A binder for an exposed helical surface has to accommodate two kinds of chemistry at close quarters: hydrocarbon side chains that gain from being covered, and charged groups that are costly to take out of water. The N-terminal histone-binding domain of an inhibitor of growth protein from Neoptera posed this problem, with leucines set among arginines, glutamines and acidic residues. All structures and binding outcomes described here came from calculation, and none was measured.

The target sequence was: MTSPLYLEQYLDSLEHLPTELQRNFTLMRELDSRAQVLMKTIDAQADEYLRNQKNFTPEQTKEQLEKIQNLFNKAKEYGDDKVQLAIQTYELVDKHIRRLDSDLARFESEIQDKAASSRNQEETQVGKS

The starting nanobody sequence was: QVQLQESGGGLVQAGGSLRLSCAASGSLSDFYIMGWYRQAPGKQRELVAHSASSGIAEYADSVKGRFTISRDNAKNTVYLQMNSLKPEDTAVYYCNAFKLGRRGKAEDYWGQGTQVTVSS

Modelled complex:
């Protein structure tokens, strides 16, 4: 049984999906790594602040807390990027699933149409006979 | 505007080696992933290797053990060392750099490509 061309084309389109997923997963791991390094930096700066806070002037206190807040904001940016990447990765897979569903529905309909045509042709042949 | 320039391609006999270079117009640390793709005549572009700045590297199964991707941040250059070359490695090799832009949108940058031809 030969497959319809559009199903073969779908299978060809799947050839690149593992590569695109691999890139997205590598990127998620990179964002995690950057966030981990940043959290270690935050921990070190928070520890320094707590050990020395009574020796800081009000201006030094403000500077140190702003540095820590900026690091937290950067870590949150990495987290937001991971969420967007996860959404994009889901959409990539969902696109292939939806196309498969559509192609299989088309294939089923074409089989049913061929079966109906064959029965009508048989009925016509019998009526002539 | 990021610019990527490949070099180091050429003709080599099977079993030989080549080293591809990709010079970037900006700091390599600005890109989360850099890598190499290749496209042979009549085929679709395929991943060869990619590297994240954290040291994560992935390779296509067909090149594992023969190819090595590396980065030199001081020169803003990414390398692909290709050893034990085979005729099926013949292709145009493209450098790729990737970062997330505003709102996490993917930003891909591509070089113009360099021809690698492996004779039997």

Residues were numbered sequentially along each chain, without an antibody numbering scheme. In the starting model, the binder's CDR1 and CDR3 loops met over target L27, CDR2 lay along target Q22 to R34, and the framework reached target H16 and T19. Each candidate was made by editing the running best nanobody.

The first candidate, R103→G in CDR3, left predicted affinity about the same. The arginine had only grazed target Q84, and glycine did likewise, suggesting that the long, charged side chain contributed little. The starting design remained the running best.

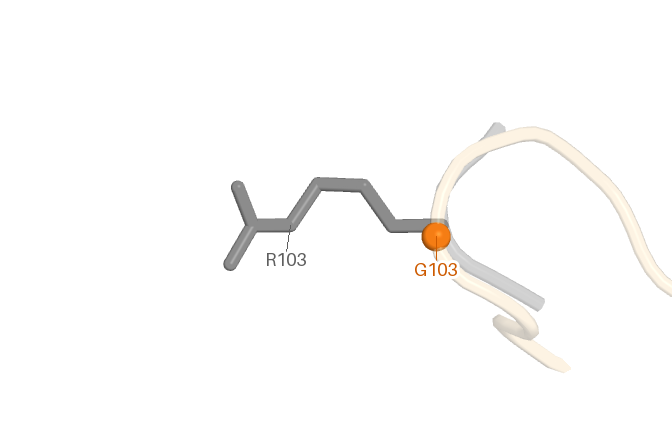
R103→G, with no target residue near enough to draw; close-ups show old side chains in gray, new ones in orange and target residues in blue. In every panel, a dashed line is a polar contact in that particular model; the text counts only contacts that most of the models share.

S54→T + I56→R, both in CDR2, gave a poorer predicted binder. Binder S54 had hydrogen-bonded to target E30 through backbone and side chain, while binder I56 rested against target T26 and R29. The candidate could not be placed reliably. Repulsion between the new arginine and target R29 was plausible, but could not be separated from the effect of threonine's extra methyl group.

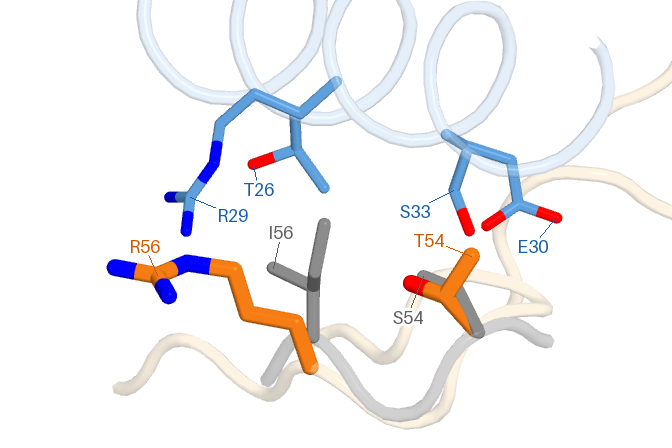
S54→T + I56→R, laid onto the earlier design's pose beside target T26, R29, E30 and S33.

The calculation disfavored I56→V + D108→T. Valine shortened the CDR2 side chain lying against target T26 and R29, and threonine removed the CDR3 carboxylate that had paired with target R23. With no dependable model of the new complex, neither edit could be singled out as the cause.

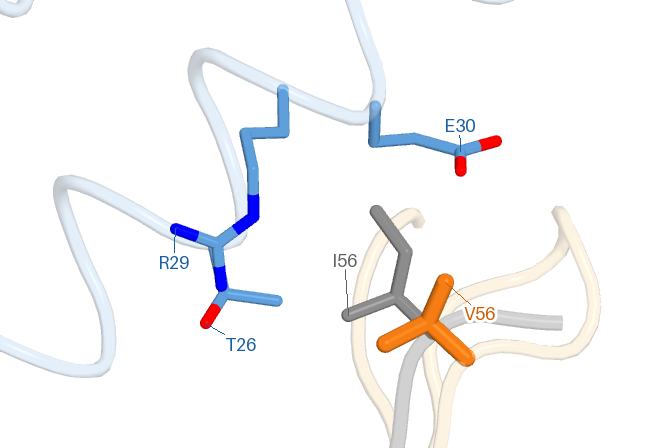
I56→V beside target T26, R29 and E30.

A52→T + E58→Q + L100→I was predicted to be harmless, though no improvement. In CDR2, threonine kept alanine's contact with target E30 and added a hydrogen bond. Glutamine stayed against target Q22 but lost glutamate's hydrogen bond to it and the salt bridge to target R29. In CDR3, isoleucine reached target L85 as well as L27. Contacts also shifted elsewhere: binder R102 paired with target E77, for example, while binder Y32 left target L31. Gains and losses may have cancelled, and the edits were not kept.

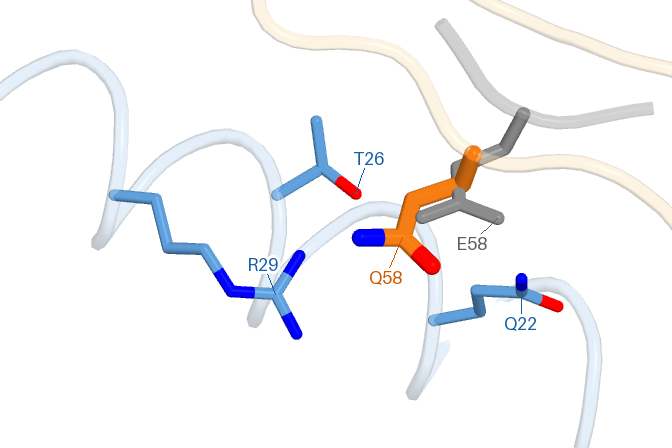
E58→Q with target Q22, T26 and R29.

With S53→H in CDR2 + F98→M in CDR3, predicted affinity increased. Serine had hydrogen-bonded to target E30 and R34, which histidine only brushed. Phenylalanine had lain against target R23 and L27, and the more flexible methionine retained just L27. These reduced contacts did not explain the gain, but they suggested that the serine's hydrogen bonds were dispensable. Both edits entered the running best.

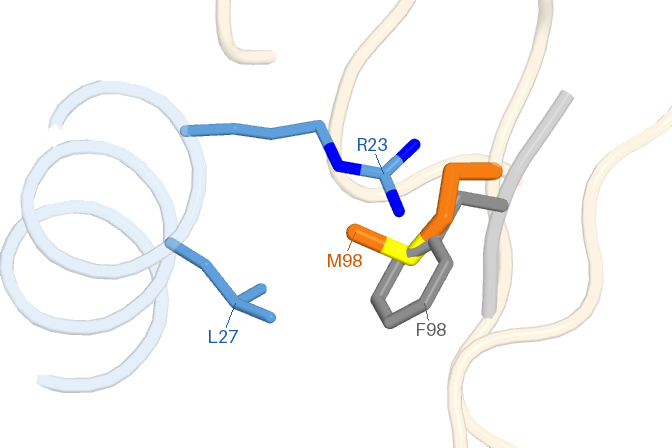
F98→M next to target R23 and L27.

R103→G, tried on this new background, made no appreciable difference to the prediction. Here the arginine had a backbone hydrogen bond to target Q88, whereas glycine made only glancing contact with target Q84 and Q88. That bond apparently counted for little on its own. The arginine was retained.

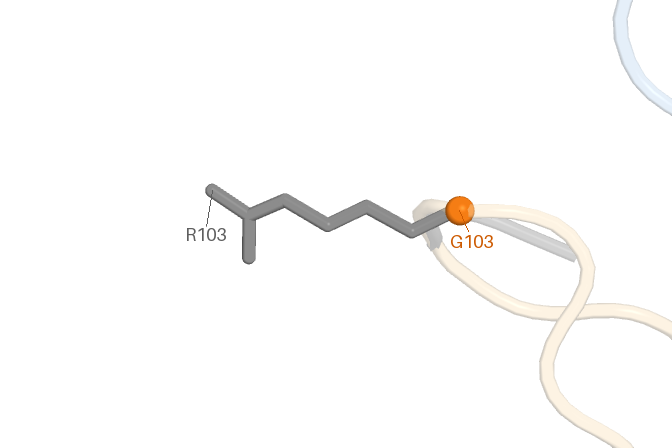
R103→G, with no target residue within drawing distance.

The neighboring CDR3 edit G104→A was favored by the calculation. Alanine preserved glycine's backbone hydrogen bond to target Q88 and added packing against target D81 and L85. Because the edit stood alone, the gain could be assigned to a single methyl group, which probably filled a small space and may also have restrained the loop. This candidate became the running best.

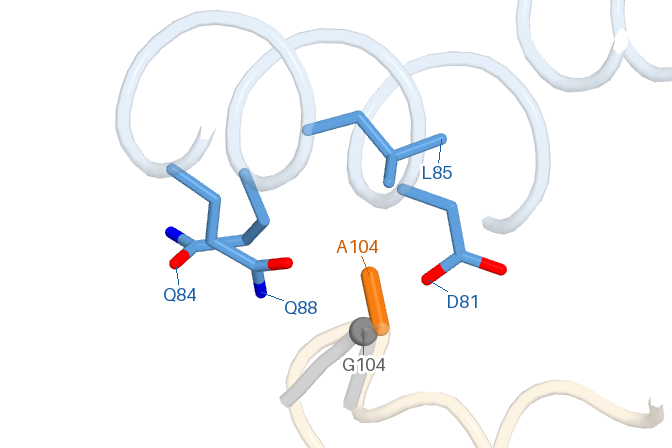
G104→A among target D81, Q84, L85 and Q88.

Y32→M + I33→Q in CDR1 decreased predicted affinity sharply. Tyrosine had covered target L27, L31 and R34, while methionine met E30, L31 and R34. Glutamine exchanged isoleucine's packing against target T26 and L27 for a hydrogen bond to target R23. Both positions thus withdrew from target L27, a likely cost in nonpolar burial. CDR2 was disturbed too: binder H50 lost its packing with target Q22 and its hydrogen bond to T26, and binder E58 lost its salt bridge to target R29.

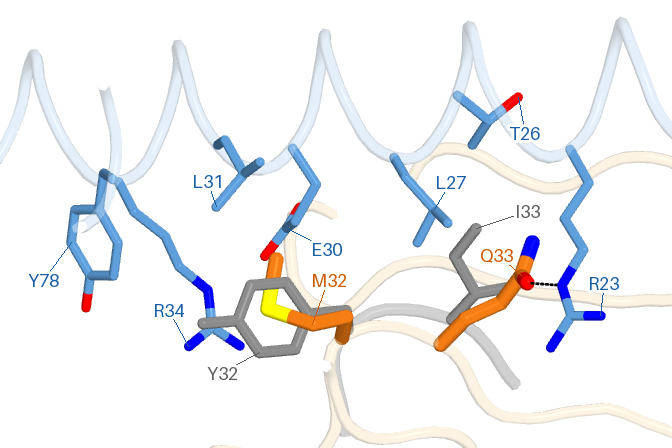
Y32→M + I33→Q facing target R23, T26, L27, E30, L31 and R34.

F31→N in CDR1 + A104→L in CDR3 was predicted to be very harmful. Binder F31 had made a backbone hydrogen bond to target R34, and binder A104 had fitted against target D81 and L85. No trustworthy arrangement emerged for the candidate. Leucine may have been too large for a space that suited a methyl group, although the loss of the aromatic ring could also have altered CDR1.

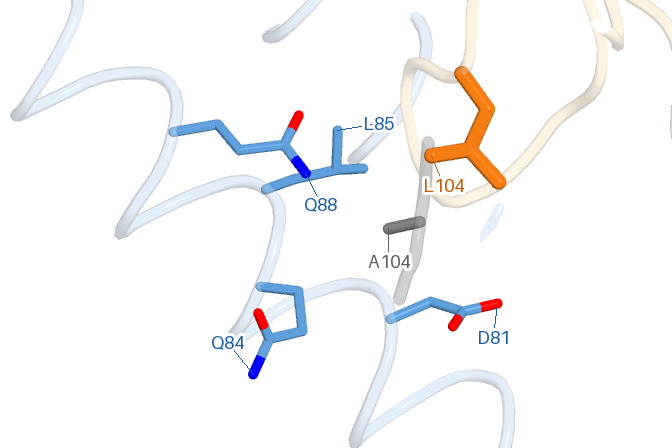
A104→L, laid onto the earlier design's pose near target D81, Q84, L85 and Q88.

Y32→K + S54→I + L100→V, one edit in each CDR, produced a far poorer predicted binder. Lysine put a positive charge where tyrosine had met target L27, L31 and R34. Isoleucine removed the hydroxyl that had bonded to target E30, and valine shortened a side chain that had spanned target L27, L31 and D81. Any of these could have mattered, and the new contacts were too uncertain to interpret.

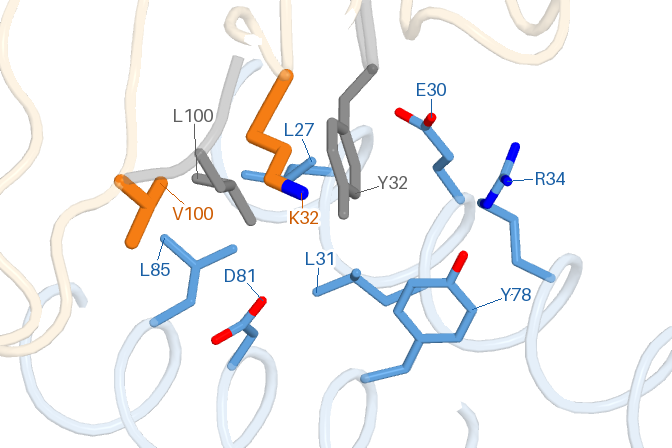
Y32→K + L100→V with target L27, E30, L31, R34, D81 and L85.

For I33→K in CDR1 + I56→L + E58→D in CDR2, predicted affinity fell steeply. Binder I33 had sat against target T26 and L27, binder I56 against target R29, and binder E58 had engaged both target Q22 and R29. The complex could not be modelled with confidence. By inference, lysine's charge was ill suited to a partly nonpolar patch near target R23, and the shorter aspartate may have struggled to reach glutamate's partners.

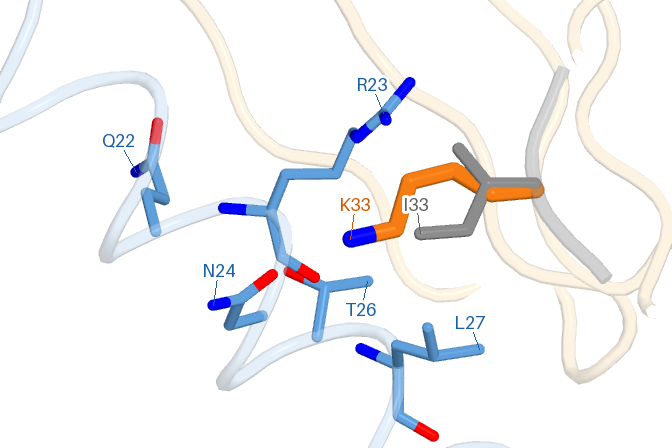
I33→K, laid onto the earlier design's pose by target Q22, R23, N24, T26 and L27.

The CDR3 pair A104→Q + D108→Y was strongly disfavored. Alanine had nestled against target D81 and L85 with its backbone bonded to target Q88, and aspartate had paired with target R23. Where the replacements lay remained unresolved. As with leucine, crowding at binder position 104 was a reasonable guess, but the bulky tyrosine could equally have contributed.

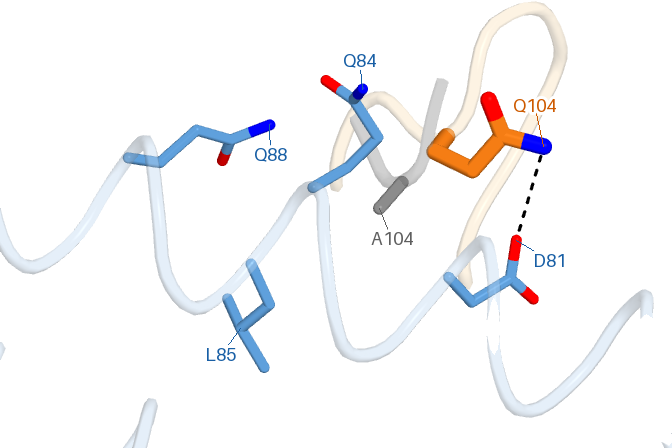
A104→Q beside target D81, Q84, L85 and Q88.

Y32→H + I33→N + A104→G brought a large decrease in predicted affinity. The CDR1 edits put smaller, more polar side chains where tyrosine and isoleucine had covered target L27 and its neighbors, and no reliable binding geometry was found. The return to glycine removed the methyl group already predicted to be helpful beside target D81 and L85, so the loss probably had more than one source.

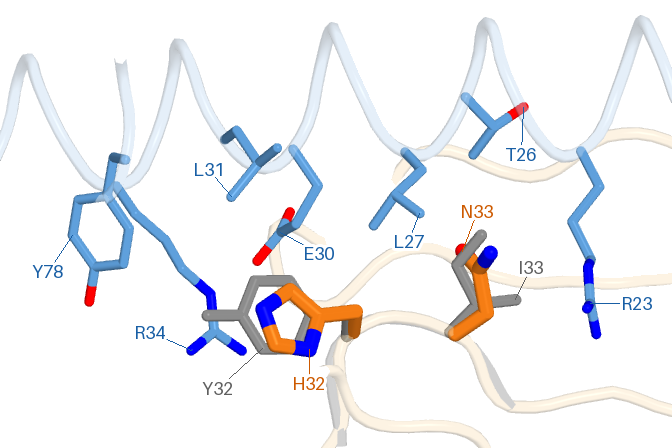
Y32→H + I33→N, laid onto the earlier design's pose near target T26, L27, L31 and R34.

The candidate carrying Y32→K + I56→W + L100→Y was a much poorer predicted binder. Lysine and tryptophan found no lasting partners, giving up the CDR1 contacts with target L27, L31 and R34 and the CDR2 contact with target R29. The new CDR3 tyrosine met target D81 and L85, where leucine had covered L27, L31 and D81. Binder R103 also lost its backbone bond to target Q88, and binder A104 its contact with target D81. Uncovering target L27 and L31 was a likely part of the penalty.

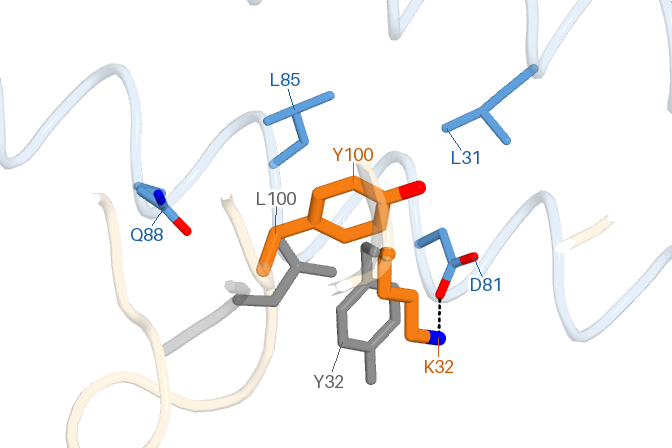
Y32→K + L100→Y, with the old binder laid onto the new pose beside target L31, D81, L85 and Q88.

M98→L + G101→L + D108→Q, all in CDR3, was predicted to be helpful. Binder L98 lay against target R23 as well as L27, whereas methionine had met only L27. Binder L101, like the glycine before it, had no persistent contact, and glutamine gave up aspartate's salt bridge, scarcely reaching target R23. Elsewhere, binder D30 gained a salt bridge to target R34 as binder S29 lost its backbone bond there; binder Y37 met target T19, and binder H50 left target R23. Leucine's packing along the arginine may have offset the lost charge pair, but no edit was isolated. All three were carried forward.

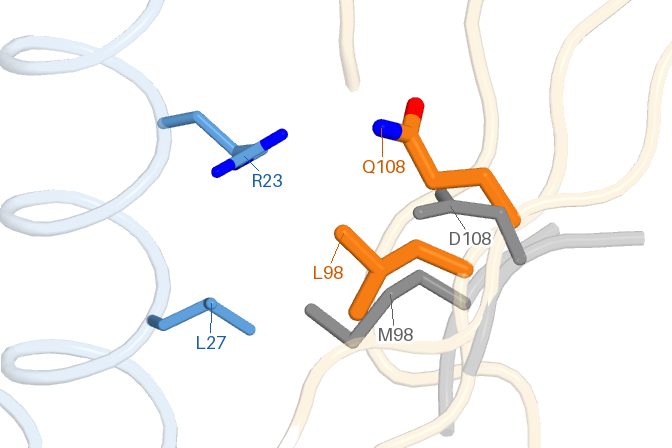
M98→L + D108→Q with target R23 and L27.

Y32→A in CDR1 + H53→S in CDR2 decreased predicted affinity. In the running best, tyrosine lay across target L27, E30, L31 and R34 and hydrogen-bonded to R34; alanine only skimmed L27 and R34. Serine regained a hydrogen bond to target E30, which histidine had hardly reached. In CDR3, the backbone bond of binder R103 moved from target Q88 to D81, and binder A104 added contact with target Q84. Losing the ring probably outweighed the gains, and the edits were not kept.

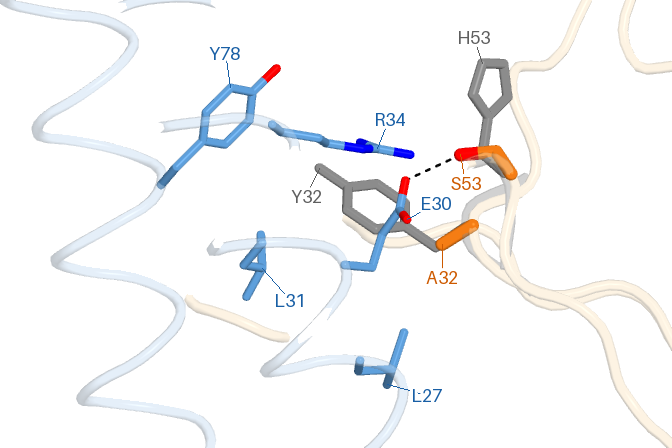
Y32→A + H53→S near target L27, E30, L31, R34 and Y78.

The best design overall differed from the start by S53→H + F98→L + G101→L + G104→A + D108→Q. It was a far better predicted binder than the starting nanobody, and its interface was modelled with confidence.

Its sequence was: QVQLQESGGGLVQAGGSLRLSCAASGSLSDFYIMGWYRQAPGKQRELVAHSAHSGIAEYADSVKGRFTISRDNAKNTVYLQMNSLKPEDTAVYYCNALKLLRRAKAEQYWGQGTQVTVSS

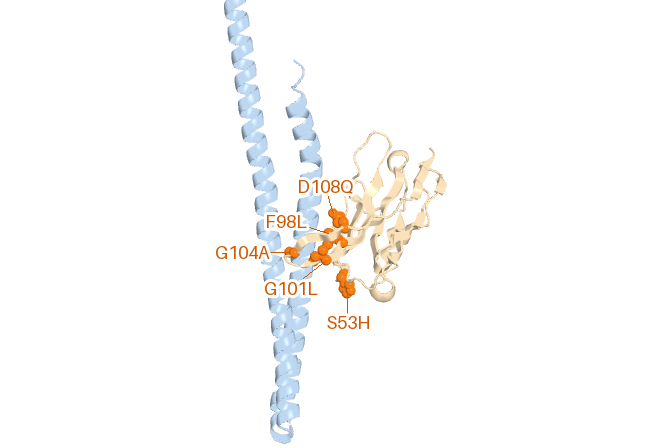
The whole final complex, with the target pale blue, the binder pale orange and side chains that differ from the start as orange spheres.

Taken together, the predictions favored a binder that covered target L27 and L31 with uncharged, largely nonpolar side chains: tyrosine at binder position 32, isoleucine at 33, and leucines at 98 and 100. Tyrosine seemed especially apt, offering a ring to the leucines while also hydrogen-bonding to target R34. Every candidate that replaced binder Y32 or I33 was disfavored, though always with other edits present. The clearest single preference was for alanine over glycine at binder position 104, with a methyl group against target D81 and L85 and a backbone bond to Q88.

Around this center, the favored design matched polar groups: binder D30 with target R34, binder H50 with target T26, binder S54 with target E30, and binder E58 with target R29, against which binder I56 also lay. Framework residues Y37, Q44 and L47 extended the interface to target H16 and T19. Not every polar contact was needed, since those of binder S53 and D108 were lost in favored candidates. The predictions argued against shrinking the side chains over the target's central leucines or making them more polar and, more tentatively, against positive charges near its arginines or bulky residues at binder position 104.